User: The target is a DUF6883 domain-containing protein from Nitrospira, possibly just one domain of it. What site does my nanobody face?

Target: MKLSAETVISEDKLVRYLLVPQLRGDKSSFLRRSGYELSNAAHLLRDMRDQILPLDAIPLERNQFGQYYEIRGALKGPNGTILSVRTIWMTEHLSGTTKFITLIPDNGR

Starting nanobody: QVQLVESGGGLVQVGGSLRLSCVVSGSLFFIYTVGWYRQAPGKRREMVADIEDDGSTEYAGSVKGRFTISRDNAKKTSYLQMNNVKPEDTGVYYCRLTLDNSYWGQGTQVTVSS

Predicted structure:
Amino acid sequence: MKLSAETVISEDKLVRYLLVPQLRGDKSSFLRRSGYELSNAAHLLRDMRDQILPLDAIPLERNQFGQYYEIRGALKGPNGTILSVRTIWMTEHLSGTTKFITLIPDNGR
Amino acid sequence: QVQLVESGGGLVQVGGSLRLSCVVSGSLFFIYTVGWYRQAPGKRREMVADIEDDGSTEYAGSVKGRFTISRDNAKKTSYLQMNNVKPEDTGVYYCRLTLDNSYWGQGTQVTVSS
Repeated sequence: MKLSAETVISEDKLVRYLLVPQLRGDKSSFLRRSGYELSNAAHLLRDMRDQILPLDAIPLERNQFGQYYEIRGALKGPNGTILSVRTIWMTEHLSGTTKFITLIPDNGR
Repeated sequence: QVQLVESGGGLVQVGGSLRLSCVVSGSLFFIYTVGWYRQAPGKRREMVADIEDDGSTEYAGSVKGRFTISRDNAKKTSYLQMNNVKPEDTGVYYCRLTLDNSYWGQGTQVTVSS
């Protein structure tokens, strides 16, 4: 299935989490391999919306907060490197809004 | 609801070893941070160790070098290997899952005897 084009991808989540170097749970080193960094967060947001969001979403579990989905795909960054990603999304039960939750490297599984 | 079941608790002699397990239902296990916490009688629940989705770990100073946290995403299970246990390790051990929300298990009792 496809997620809504109205799906929320929070820029705060990019600049406060994904692109921030962390001692633990660091996503920034992975994303930097393709040229994403804090200074071009808007590029990452655009690439996620254009390259990942339109792909098929697989329903995961449903809990009391919402329905979760996974989108696996290839993300081509500003330097031309292609990352394999697993992205997690959730449609909230109460609001009906779909939003980006997180991403992790896709190790071919 | 997310379901977490801790197991492996019991009686262990000082200096001994014990392995705790936390089995998680649902397909989101691979993205949770898994934490182990413990609570001794009359004390507050304290962090023991946690492990991120990328495998990175953190330990409380009191258990560093003695305890090892791990995860197996295929089995949706986290393990806490407790080595060289001490009397102060006695308590109820809880598994915690964190993503956008937190979930707790029911706990498993560990008792260290001299």

Expert: The site spans target strands carrying E61, Y68, I88 and I104, and a loop carrying R24 and G25. All structures and binding effects here are predictions from modelled interfaces, not measurements. Numbering is sequential along each chain, with no antibody scheme.

User: What does I31F in CDR1 do?

Expert: It is predicted to be advantageous. Isoleucine rests against target I88 and I104; phenylalanine keeps both and also reaches R86. The broader ring probably covers this largely hydrophobic patch better, although binder F30 and Y32 each give up contact. I31F enters the parent sequence, the best design so far, on which each step builds.

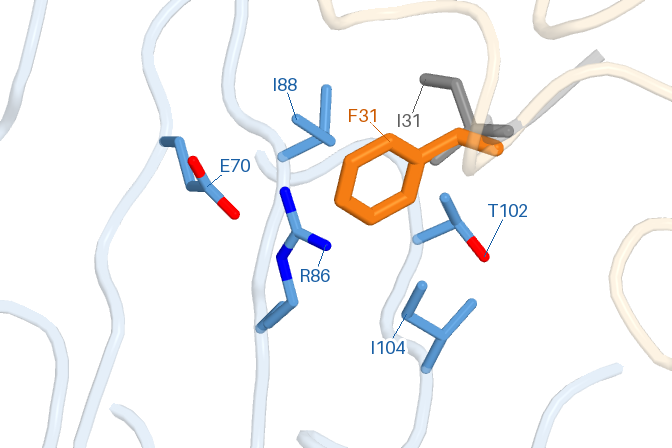
I31F near target R86, I88 and I104, with the old side chain gray, the new one orange and target residues blue. Dashes in these pictures mark polar contacts in a single prediction; the description keeps to bonds found in a majority of the models.

User: And L28I, in the same loop?

Expert: Predicted affinity is lower, so L28 stays. Both isomers touch target E61 and Y68 and form a backbone hydrogen bond to E61, but isoleucine meets L60 instead of I88. Its earlier branching may fit this loop arrangement less well.

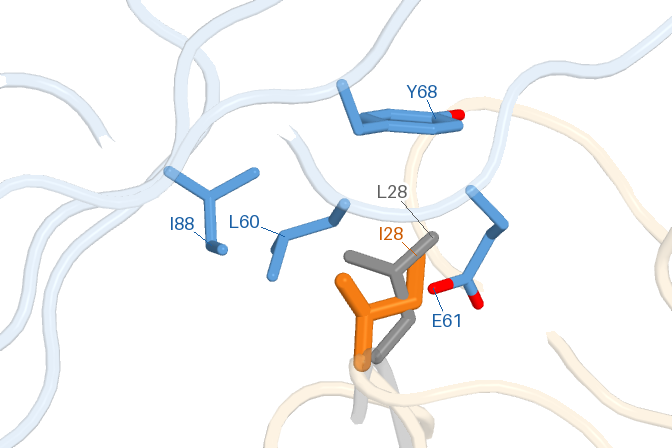
L28I beside target L60, E61, Y68 and I88.

User: What about D53W in CDR2?

Expert: Predicted affinity is higher, and W53 joins the parent sequence. Aspartate forms a salt bridge with target K27 and touches I104. Tryptophan lies against target G25, K27, I104 and P105 and hydrogen-bonds to the G25 backbone. A wide ring with its own hydrogen-bond donor seems to outweigh the lost charge pair.

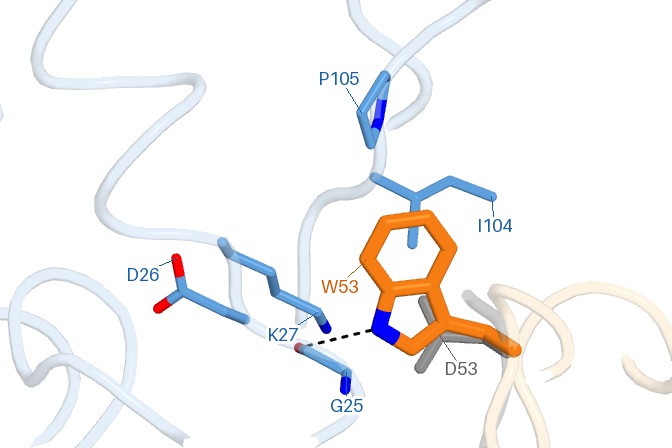
D53W among target G25, K27, I104 and P105.

User: How does L28H+F29N+Y103V fare?

Expert: It is predicted to be severely damaging and is dropped. In CDR1, H28 loses leucine's hold on target E61, Y68 and I88, though N29 gains a hydrogen bond to target R86. In CDR3, valine lacks tyrosine's hydrogen bonds to target N63 and Y68 and its packing against F65. Both loops lose contacts, so no single edit can be blamed.

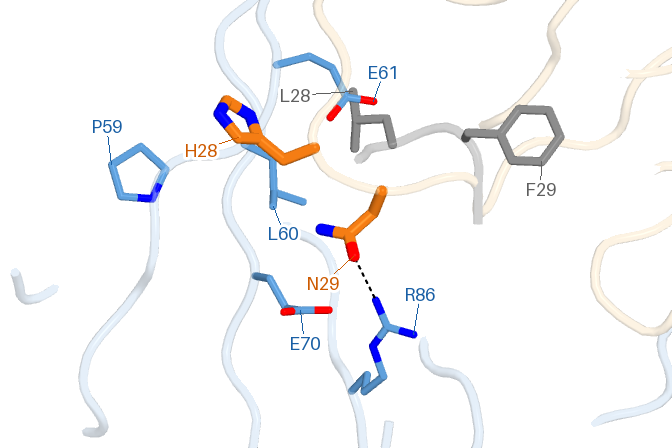
L28H+F29N near target L60, E61 and R86, with the old binder laid onto the new pose.

User: What happens with T57F in CDR2?

Expert: It is predicted to be tolerated, with no real gain, so T57 remains. Threonine only grazes target R24. F57 makes a backbone hydrogen bond to it while binder S56 loses its own, plausibly an even trade.

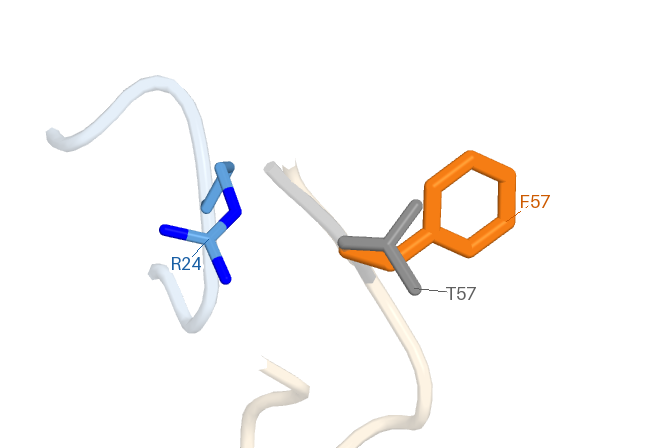
T57F next to target R24.

User: And G26T+F31S+E52L?

Expert: This step has lower predicted affinity, and the parent sequence stands. T26 gains a hydrogen bond to target E61, but the small S31 sheds the ring's packing against target R86, I88 and I104. In CDR2, L52 still touches target R24 but cannot form glutamate's salt bridge. Either loss could contribute.

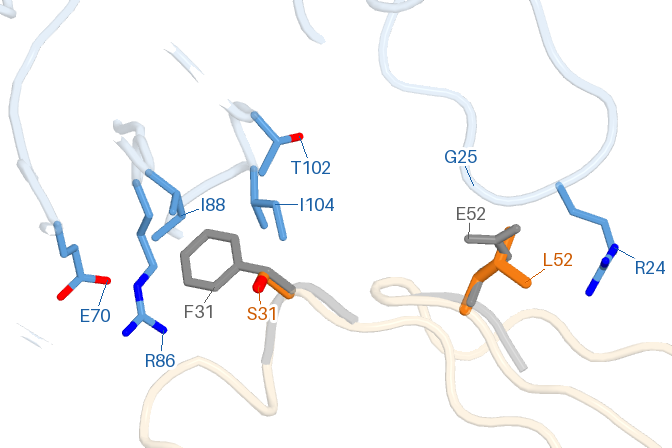
F31S+E52L with target R24, G25, R86, I88 and I104.

User: What comes of F30D+F31I+E52D?

Expert: The combination is predicted to be damaging and is not kept. D30 turns a faint contact with target R86 into a salt bridge, but I31 loses target I104. D52 keeps its charge yet loses the salt bridge to target R24, probably because aspartate is too short.

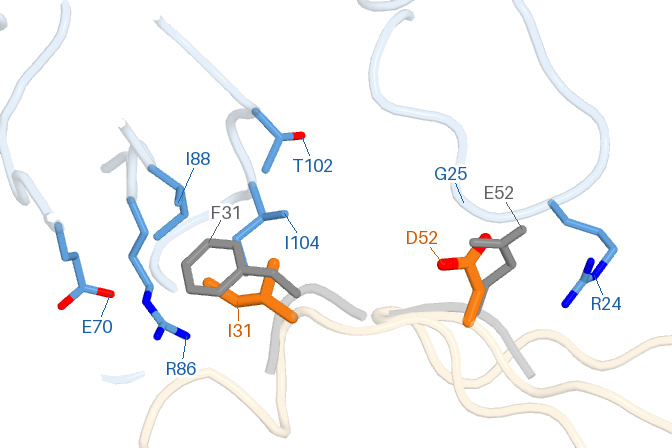
F31I+E52D with target R24, G25, R86, I88 and I104.

User: How about L28T?

Expert: Predicted affinity is lower, so leucine is retained. Threonine adds a hydrogen bond to target E61 and touches L60, but gives up packing against E61, Y68 and I88. The polar gain apparently does not repay that loss.

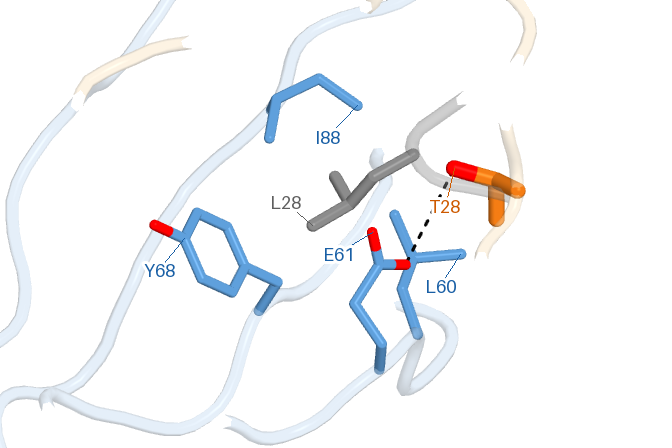
L28T beside target L60, E61, Y68 and I88.

User: What does S56G in CDR2 do?

Expert: Predicted affinity is about the same, and the parent sequence keeps serine. Glycine preserves the backbone hydrogen bond to target R24, while losing serine's packing there and its bond to the target G25 backbone. Binder D54 now touches G25, which may compensate.

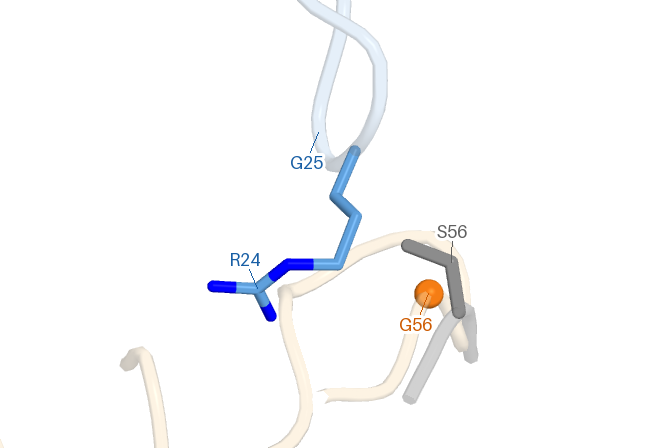
S56G next to target R24 and G25.

User: And E52D+W53Y+D100E?

Expert: Predicted affinity is far lower, so none is carried forward. D52 again loses the target R24 salt bridge. Y53 covers the same residues as tryptophan but lacks its hydrogen bond to target G25. In CDR3, E100 exchanges contact with target Y68 for salt bridges to target K13 and K99. These new charge pairs do not rescue the combination.

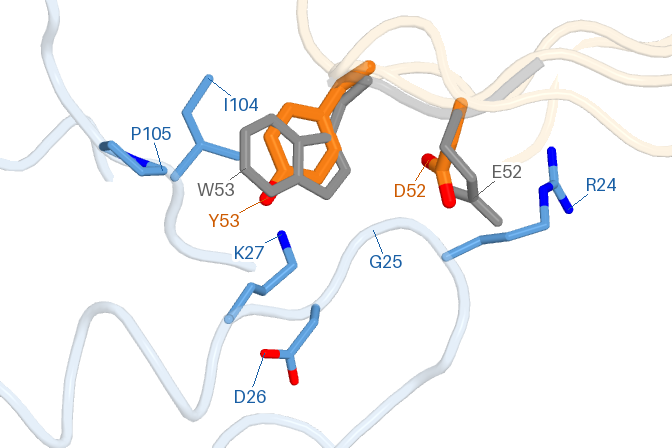
W53Y+E52D among target R24, G25, K27, I104 and P105.

User: What about L28P+Y32H+E52D?

Expert: Together they are predicted to be damaging and are set aside. Proline, lacking a backbone NH, loses leucine's hydrogen bond to target E61, while binder V2 and G26 gain bonds to target Q64 and N63. Neither residue at binder position 32 makes lasting contact. D52 lacks the target R24 salt bridge, and binder F31 slips off target R86 and I104.

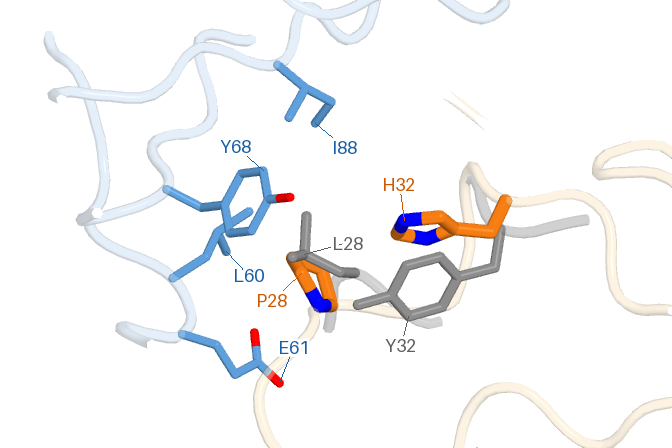
L28P+Y32H with target L60, E61, Y68 and I88.

User: How does L99P in CDR3 fare?

Expert: It is predicted to be strongly damaging, so L99 stays. Leucine sits against target I101 and T102, whereas proline finds no stable partner. Binder D100 also loses packing against target Y68 and I101, suggesting that proline's rigid backbone distorts the loop.

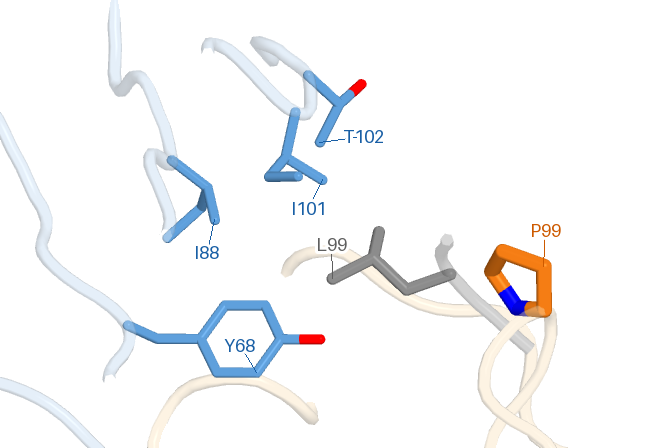
L99P near target Y68, I88, I101 and T102.

User: And F30W+D50L+N101M?

Expert: This step is predicted to be tolerated, leaving the parent sequence unchanged. W30 presses against target R86, I104 and R109, where phenylalanine makes only light contact. In CDR2, L50 forfeits a salt bridge to target R24, and in CDR3, M101 touches target F65 as asparagine does. Gain and loss may cancel.

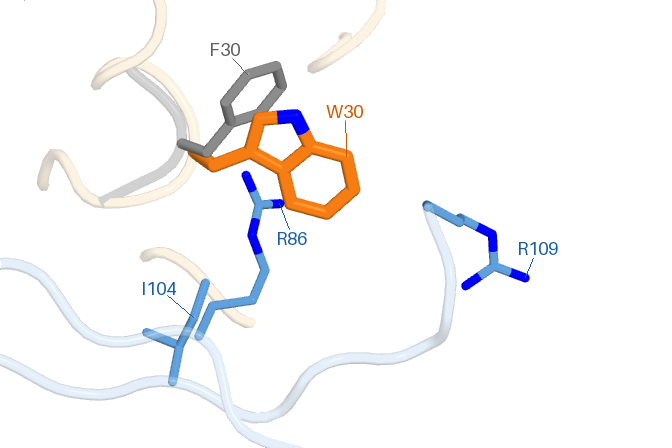
F30W beside target R86, I104 and R109.

User: What happens with F31L+T57S+D100G?

Expert: Predicted affinity is much lower, and the edits are discarded. L31 trades target R86 for T102, and S57, like threonine, merely brushes target R24. G100 loses aspartate's contacts with target Y68 and I101, while binder L99 comes away from I101 and T102. A loosened CDR3 is a plausible cause, though it is not isolated here.

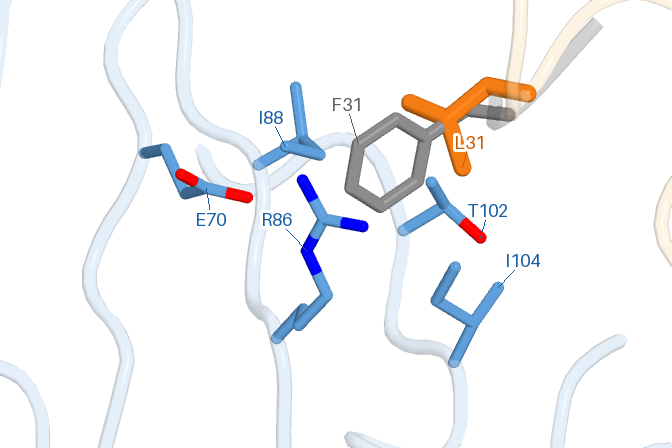
F31L near target R86, I88, T102 and I104.

User: How about F31L+W53S+N101G?

Expert: It is predicted to be very damaging and is not adopted. The parent sequence uses these side chains against target I88, P105 and F65, among others, and all become smaller. The variant cannot be placed reliably on the target, so there are no new contacts to explain the result.

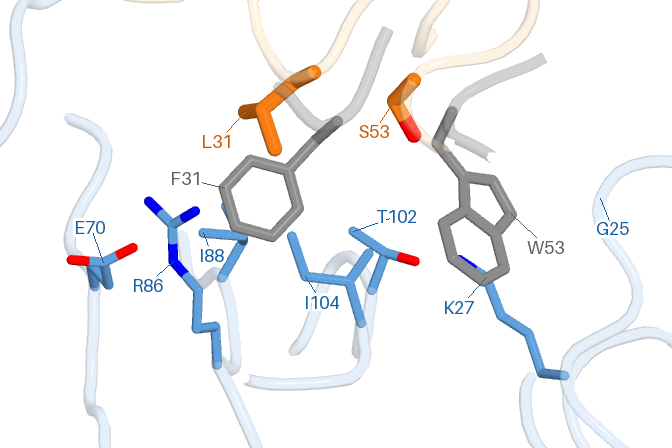
W53S+F31L with target G25, K27, I88, I104 and P105.

User: And L28P+F31I+T57F?

Expert: Predicted affinity is higher, and this becomes the parent sequence. P28 keeps packing against target E61 and Y68 but loses I88 and the backbone bond to E61. I31 meets target I88 and T102, leaving R86 and I104, while F57 only skims target R24. As in the earlier P28 variant, binder V2 and G26 form backbone hydrogen bonds to target Q64 and N63.

That rearrangement may help, here with binder E52 intact, but no edit earns the credit alone. Undoing the once advantageous I31F suggests that the preferred residue there depends on its neighbours.

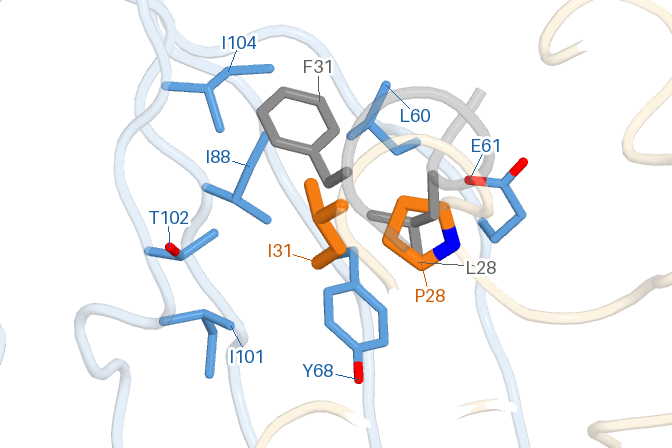
F31I+L28P with target E61, Y68, I88, T102 and I104.

User: Which design is best overall?

Expert: The one carrying L28P+D53W+T57F, with position 31 back to isoleucine. Its predicted affinity is far higher than the starting design's, and its interface is modelled with confidence.

Final nanobody: QVQLVESGGGLVQVGGSLRLSCVVSGSPFFIYTVGWYRQAPGKRREMVADIEWDGSFEYAGSVKGRFTISRDNAKKTSYLQMNNVKPEDTGVYYCRLTLDNSYWGQGTQVTVSS

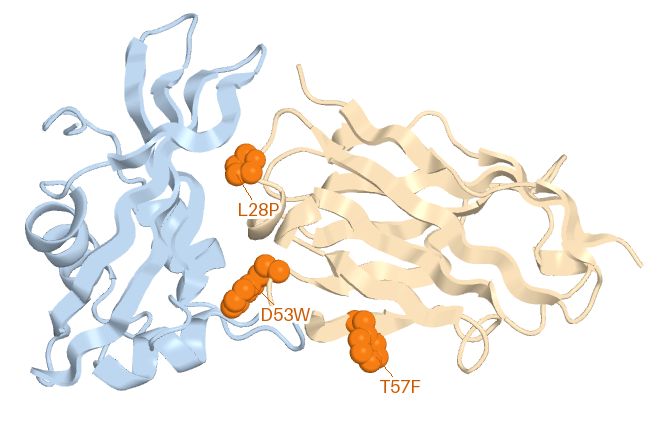
The whole final complex, with the target pale blue, the binder pale orange and side chains that differ from the start as orange spheres.

User: What does this target want from a binder?

Expert: In CDR2, the predictions favor tryptophan at 53, against target G25, K27, I104 and P105, and acidic residues at 50, 52 and 58 around target R24. Every step replacing binder E52 has lower predicted affinity, though always with other edits present. Binder positions 50, 56 and 57 appear more forgiving.

In CDR1, they favor hydrophobic side chains at 30 and 31 over the target's I88 and I104 patch. Binder position 28 suits leucine, or proline in the final combination, against target E61 and Y68.

They argue against isoleucine or threonine at binder position 28 and proline at 99. Less directly, they also disfavor combinations that replace binder D100 or Y103, or swap the aromatic rings at 31 or 53 for serine.